# Fitting a helical minibinder to a Sneathiella protein

The target, UPF0235 protein CMN55_05465 from Sneathiella: MTLPVRRGAAGAFLDIRLTPGAAQNRIEEIFMDGDGRVRLKVKVTAIPEKGKANEALVKLLAKSLKCGKGRIEVAAGKLDRNKTVLVLGDPAETEIDIKKWLETV

The starting design, a 75-residue minibinder: SSSGLSERERREIAYRALGYYYIARQAKKEGDEEYHEYAKNKLRRIFRENDIDEEFLREIEELAKREGIEFDYFH

Predicted complex (target, then binder):
Amino acid sequence: MTLPVRRGAAGAFLDIRLTPGAAQNRIEEIFMDGDGRVRLKVKVTAIPEKGKANEALVKLLAKSLKCGKGRIEVAAGKLDRNKTVLVLGDPAETEIDIKKWLETV
Amino acid sequence: SSSGLSERERREIAYRALGYYYIARQAKKEGDEEYHEYAKNKLRRIFRENDIDEEFLREIEELAKREGIEFDYFH
């Protein structure tokens, strides 16, 4: 199965399916969506209220990746459950770091 | 001033700038005006806080071309 990470010009993109209003904050499994794209399932307790779910997503990813929140932005799909997250940095190094991280989640 | 920065520091600033430029474009395409303005303000802050001069701006533009981003900060 391909990984939900790809090299971008300003870092690496991580494709996410976000479920807000969940019982716990959790990074779950990788799955293939019906559109053929591979995504990482993430659940957050925050409700889908103006930016709160996205903020919780960024906090959870930053904690898990052990990087500053300032490196993580929602690059596409800000208003959608299917999101593209950009992890800012050197594209090659960042893609490698995320691939290694995905082995641990 | 950006003239006192190492090559590594300049590259990190360049990737942050490119990242927010990309985000601003995506937010505009999605019709998210608030996020569009957020990303643009982040980009302006990066330029202001690092005293990006014309030479450094050319470095950012060259990196964008290499990475396949059409970077047009002033247009």
């Amino acid at each position: 199965m391909t990984l939900p990470v790809r090299r971008g010009a300003a870092g690496a993109f991580l494709d996410i399916r976000l479920t807000p209003g969940a019982a716990q904050n959790r990074i779950e499994e990788i799955f293939m969506d019906g559109d053929g794209r591979v995504r990482l399932k993430v659940k957050v307790t925050a409700i889908p209220e103006k930016g709160k779910a996205n903020e919780a997503l960024v906090k959870l990813l930053a904690k898990s990746l052990k990087c500053g929140k300032g490196r993580i932005e929602v690059a596409a799909g800000k208003l959608d459950r299917n999101k593209t997250v950009l992890v800012l940095g050197d594209p090659a190094e960042t893609e490698i770091d995320i691939k290694k991280w995905l082995e641990t989640v | 001033s950006s003239s006192g920065l190492s090559e590594r520091e300049r590259r990190e600033i360049a990737y942050r700038a490119l990242g927010y430029y990309y985000i601003a474009r995506q937010a505009k395409k999605e019709g998210d005006e608030e996020y569009h303005e957020y990303a643009k303000n982040k980009l302006r802050r990066i330029f202001r806080e690092n005293d990006i001069d014309e030479e450094f701006l050319r470095e950012i533009e060259e990196l964008a071309k290499r990475e396949g981003i059409e970077f047009d900060y002033f247009h």

The site was a stretch of beta sheet bordered by loops. The binder's first helix lay across target Phe13, Ala75 and Leu88, tyrosines from its first two helices hydrogen-bonded to target Glu73, and its third helix reached target Ala9.

All structures and effects here came from a structure prediction model and its rating of the interface, rather than from measurement. Each round began from the best design so far, called the template.

## The first and third helices

Round 1 put tyrosine in place of Gly19, a first-helix residue that grazed target Ala10, Leu86 and Leu88. Predicted binding was far weaker, and the binder could not be placed reliably. Glycine probably let the helix lie close to the sheet, leaving no room for a ring.

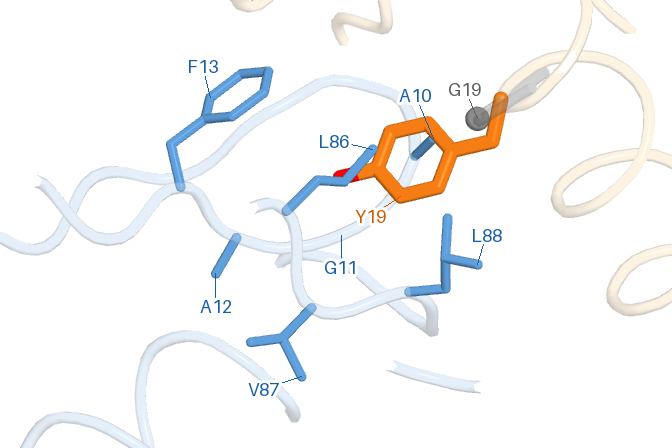
Tyrosine (orange) in place of Gly19 (gray), overlaid on the template's pose, with target residues including Ala10, Leu86 and Leu88 in blue. Throughout, dashed lines are the polar contacts of just the one model drawn; a bond that most other predictions lack is treated as absent in the text.

Round 2 tried tyrosine in place of Glu67, which rested against target Ala9 from the third helix. The modelled interface held steady, and the template stayed. Tyrosine met the same alanine, suggesting that this contact needed no particular charge.

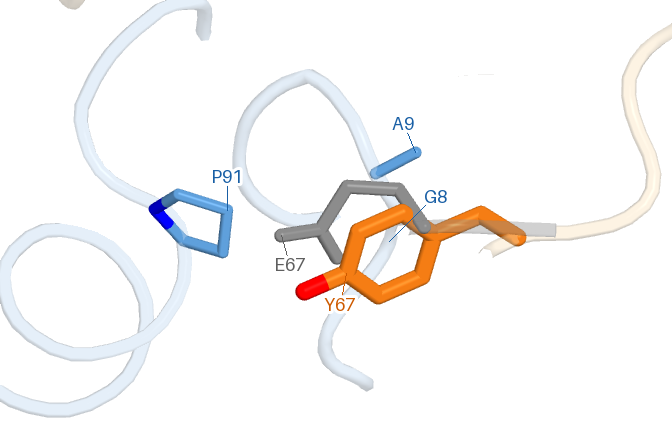
Tyrosine in place of Glu67, near target Gly8, Ala9 and Pro91.

In round 3, tryptophan went in place of Glu12, a first-helix residue with no lasting target contact. The modelled interface improved greatly, and this design became the template. Trp12 lay against target Arg71, Leu88 and Gly89, while binder Tyr15 gained a hydrogen bond to target Asp90 and binder Tyr20 lost touch with target Leu88. The broad indole ring probably buried surface that glutamate had left exposed.

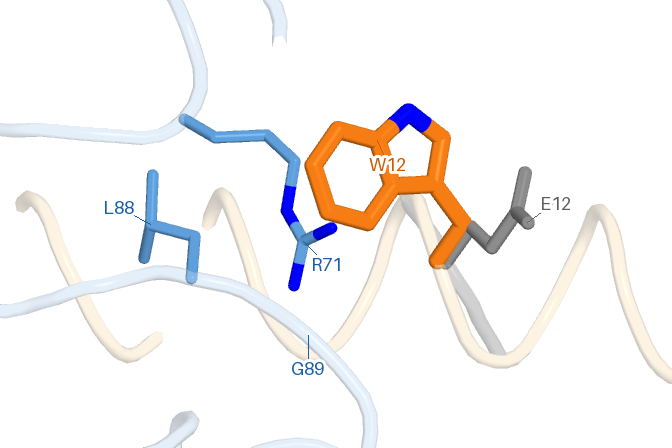
Tryptophan in place of Glu12, with target Arg71, Leu88 and Gly89.

Round 4 combined methionine in place of Trp12, tyrosine in place of Leu18, leucine in place of Tyr35 and valine in place of Ile69. Trp12 had covered the patch around target Leu88, and Tyr35 had hydrogen-bonded to target Glu73 and the Val74 backbone. Leu18 had brushed target Ala9 and Ala10, and Ile69 had leaned on that same Ala9. Predicted binding became much weaker, with no dependable placement. Losing two aromatic contacts was a plausible cause, though no change was isolated.

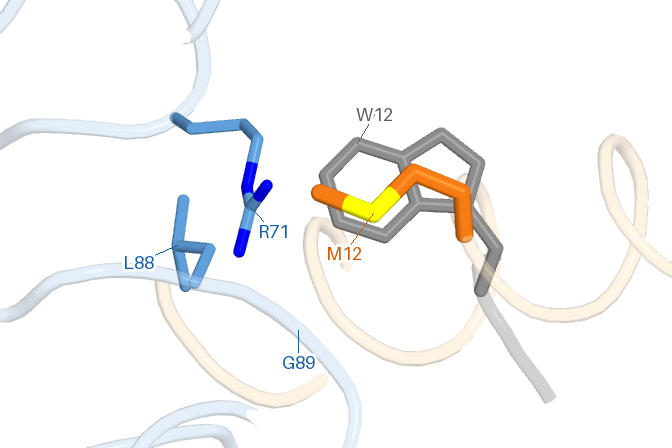
Methionine in place of Trp12, with target Arg71, Leu88 and Gly89.

## The loops around the sheet

Round 5 placed asparagine in place of Tyr15, which nestled against target Ala10, Gly89, Asp90 and Pro91 and hydrogen-bonded to the aspartate. The modelled interface deteriorated. Asn15 bonded to the backbone of target Gly89, and binder Ile69 slipped off target Ala9. A small amide apparently could not replace a ring spanning two loops.

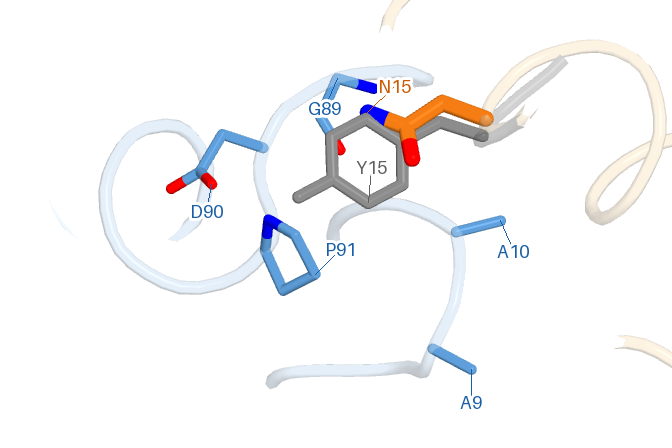
Asparagine in place of Tyr15, near target Ala10, Gly89, Asp90 and Pro91.

Methionine in place of Asp32 followed in round 6. In the template, this loop residue only skimmed target Lys78 and Leu79. Predicted binding was weaker, even though Met32 settled against both and binder Ile23 reached target Leu86. A negative charge may have been worth more beside Lys78, with which Asp32 had formed a salt bridge in the starting design.

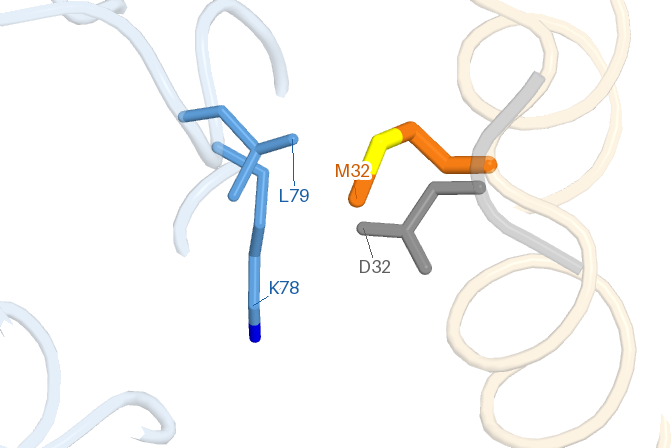
Methionine in place of Asp32, beside target Lys78 and Leu79.

Round 7 brought tyrosine in place of Leu5, lysine in place of Arg44 and phenylalanine in place of Leu63, none of which had steadily touched the target. Predicted binding was essentially unchanged, so the template remained. Phe63 grazed target Ala9 and binder Trp12 lost contact with target Gly89, shifts that seemed to matter little overall.

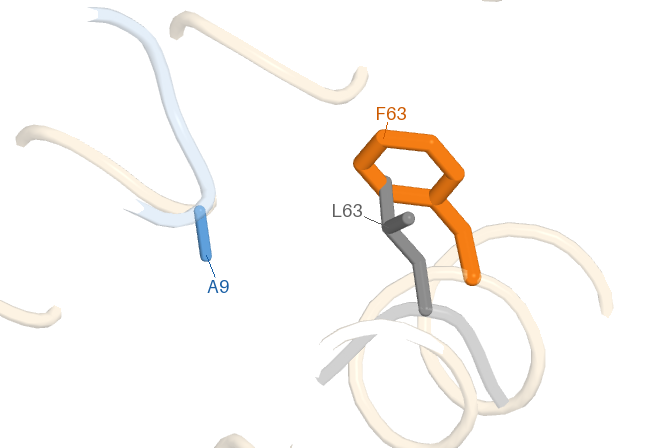
Phenylalanine in place of Leu63, near target Ala9.

## The inner face of the first helix

Round 8 used lysine in place of Tyr15, glutamate in place of Arg16 and leucine in place of Glu67. On the target, these had respectively gripped the Asp90 loop, brushed Leu88 and touched Ala9. The modelled interface deteriorated sharply, leaving the binder's position uncertain. Removing Tyr15 probably contributed, given round 5, but the other changes may have added to the loss.

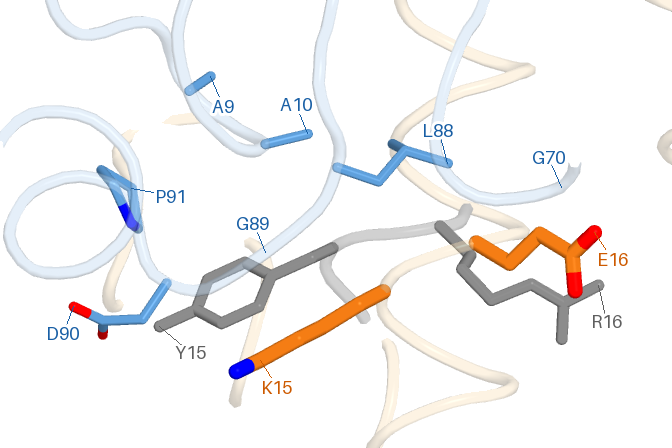
Lysine in place of Tyr15 and glutamate in place of Arg16, near target Ala10, Leu88 and Asp90.

Round 9 put asparagine in place of Tyr15, leucine in place of Tyr20, histidine in place of Tyr35 and arginine in place of Glu67. Tyr15 had bonded to target Asp90 and the other tyrosines to target Glu73, while Glu67 had met target Ala9. The result was far weaker predicted binding, and no trustworthy arrangement emerged. Stripping tyrosines from both sides of the site likely removed too much packing and hydrogen bonding at once.

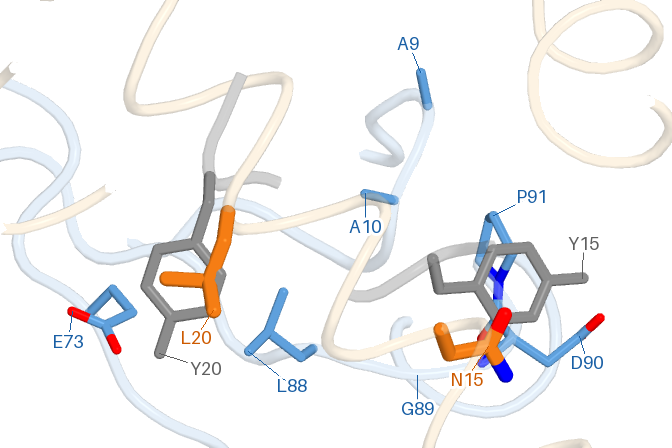
Asparagine in place of Tyr15 and leucine in place of Tyr20, with target Glu73, Leu88 and Asp90.

In round 10, phenylalanine stood in place of Gly19, which sat lightly over target Ala10, Leu86 and Leu88. The modelled interface deteriorated severely, with no clear docking position. Tyrosine had done the same, pointing to ring bulk rather than the hydroxyl as the problem.

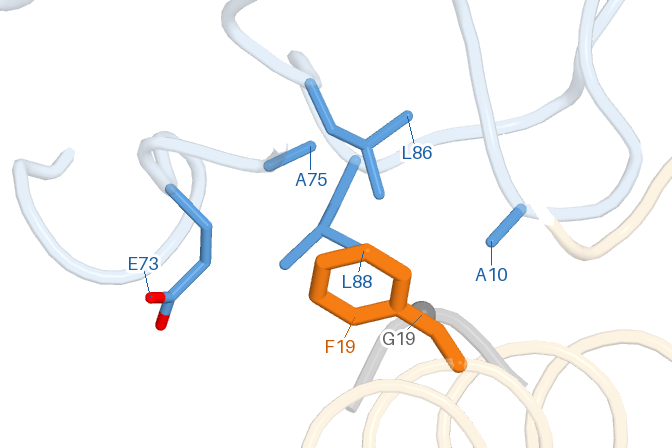
Phenylalanine in place of Gly19, near target Ala10, Leu86 and Leu88.

## The binder's ends and second helix

Round 11 introduced threonine in place of Ser6, lysine in place of Arg8 and lysine in place of binder Tyr73, all without stable target contacts. Predicted binding was stronger, and all three changes entered the template. The new residues made no steady contacts either, and binder Ile69 eased away from target Ala9, so the contacts did not explain the gain.

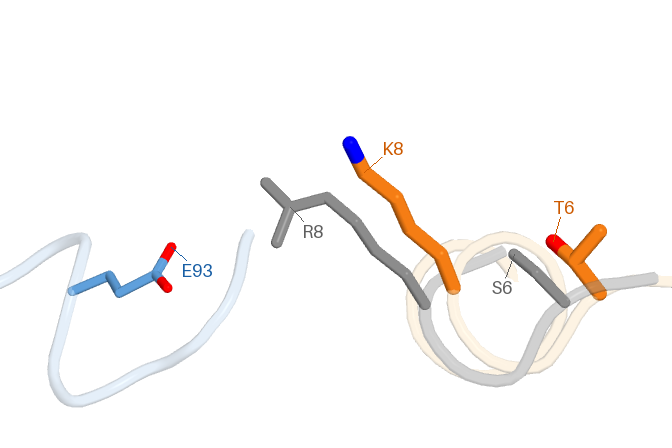
Lysine in place of Arg8 and threonine in place of Ser6, with target Glu93.

Round 12 tested arginine in place of Asp32, leucine in place of Tyr38 and methionine in place of Lys42. Asp32 had lain near target Lys78 and Leu79, while Tyr38 had hydrogen-bonded to target Glu73, which Lys42 just reached. A large deterioration of the modelled interface followed. Arg32 met target Leu79, but Leu38 and Met42 found no steady partner, and binder Tyr35 lost its hydrogen bonds. Both the disrupted Glu73 network and a positive charge near Lys78 could have hurt.

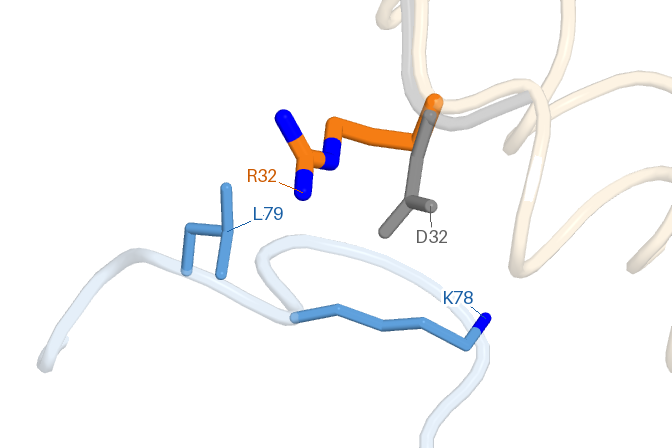
Arginine in place of Asp32, beside target Lys78 and Leu79.

Round 13 put aspartate in place of Glu70, a binder loop residue away from the target. Predicted binding stayed about level, and the change was not kept. The shorter acid also touched nothing on the target, which probably explained the indifference.

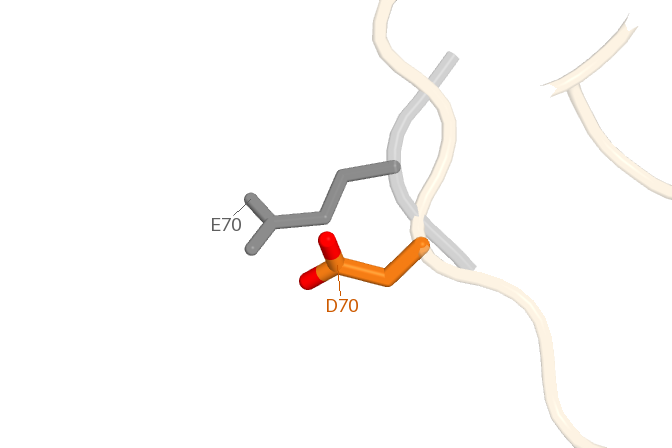
Aspartate in place of Glu70, with no target residue close enough to draw.

Round 14 combined glutamine in place of Glu30, leucine in place of Tyr35 and aspartate in place of Tyr38. Glu30 had touched target Ala76 and bonded to the Gly77 backbone, and both tyrosines had bonded to target Glu73. Predicted binding came out much weaker. Gln30 and Leu35 made only glancing contacts, and binder Tyr22 left target Ala75. Asp38 brought a like charge close to Glu73, and a new salt bridge from binder Lys42 to that glutamate apparently could not offset the repulsion and lost bonds.

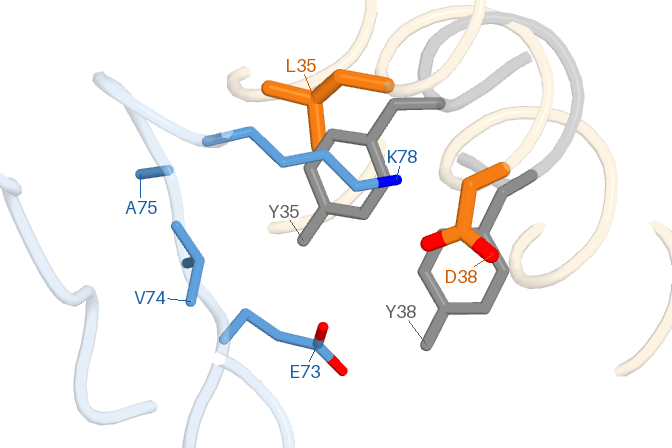
Leucine in place of Tyr35 and aspartate in place of Tyr38, with target Glu73, Val74, Ala75 and Lys78.

## Around the target's Ala9 loop

Round 15 set lysine in place of Arg10, isoleucine in place of Ala14, phenylalanine in place of Leu63 and asparagine in place of Glu67. Only Glu67 had steadily touched the target, at Ala9. The modelled interface improved, making this the template. Asn67 kept that contact and Phe63 brushed the same alanine. The contacts offered no clear explanation, though larger hydrophobic side chains might have firmed up the binder itself.

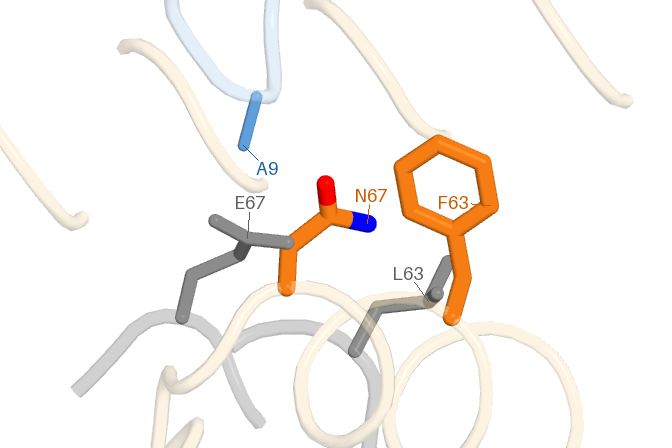
Asparagine in place of Glu67 and phenylalanine in place of Leu63, near target Ala9.

Round 16 tried lysine in place of Tyr15, arginine in place of Tyr22, leucine in place of Phe63 and phenylalanine in place of Asn67. Tyr15 had bridged target Ala10 and the Asp90 loop, Tyr22 had covered target Phe13 and Ala75, and the others had bordered target Ala9. Predicted binding was far weaker, and the binder's placement became unreliable. Flexible, charged chains were probably poor substitutes for the two tyrosine rings.

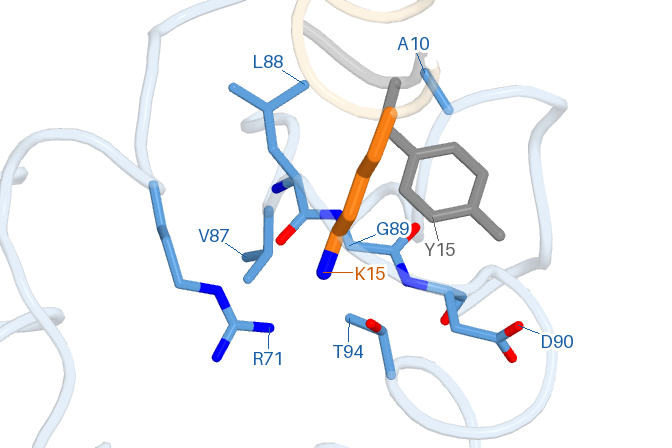
Lysine in place of Tyr15, overlaid on the template's pose near target Ala10, Gly89 and Asp90.

Round 17 put aspartate in place of Tyr15, isoleucine in place of Tyr22 and methionine in place of Ile69. The tyrosines had held the patches around target Asp90 and Phe13, and Ile69 had skimmed target Ala9. The modelled interface deteriorated. Asp15 rested only on target Gly89, Ile22 scarcely reached target Ala10 and Phe13, and Met69 remained marginal. Binder Arg11 gained a salt bridge to target Asp90, perhaps cushioning the loss of aromatic packing.

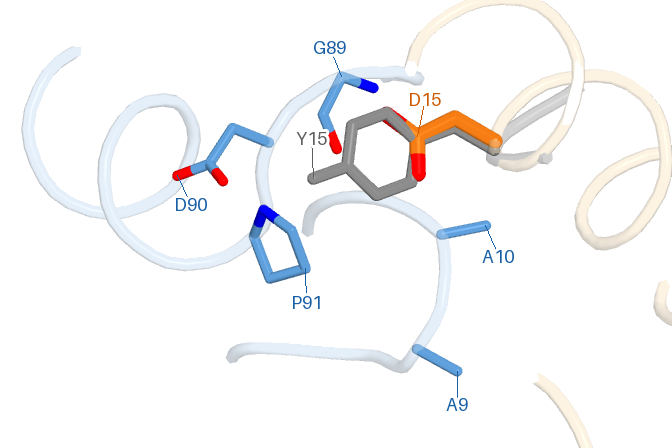
Aspartate in place of Tyr15, near target Ala10, Gly89, Asp90 and Pro91.

## The whole interface

The best design came from round 15: SSSGLTEKEKRWIIYRALGYYYIARQAKKEGDEEYHEYAKNKLRRIFRENDIDEEFLREIEEFAKRNGIEFDKFH

It carried the changes from rounds 3, 11 and 15, and its confidently modelled interface was greatly improved over the start.

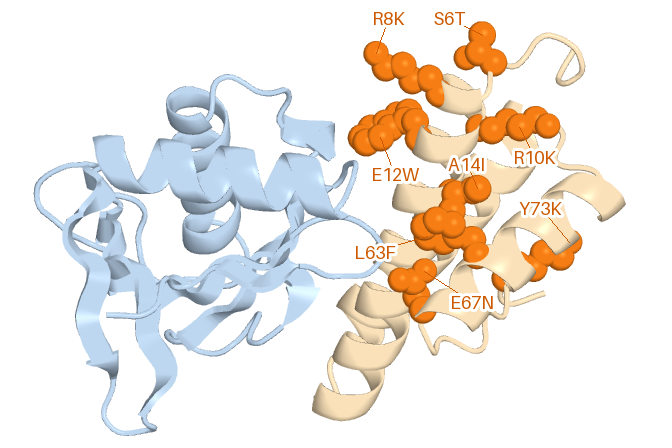
The final complex, with the target pale blue, the binder pale orange and side chains that differ from the start as orange spheres.

The predictions favored an aromatic first helix, with tryptophan at position 12 against target Arg71 and Leu88, tyrosine at 15 across the target's Ala10 and Asp90 loops, and glycine at 19 where the helix approached the sheet. They also preferred aspartate at 32, near target Lys78. Single changes supported each of these choices.

On the less direct evidence of combined changes, they favored tyrosines at 20, 35 and 38 to hydrogen-bond with target Glu73, and another at 22 to cover target Phe13 and Ala75. Binder Ile23, Gln26 and Glu30 completed the contact from target Glu73 to Gly77, while position 67 accepted several side chains. Designs fared worse in the predictions with a ring at 19, without the acid at 32, or with smaller or charged residues replacing the interface tyrosines, including an acid facing target Glu73.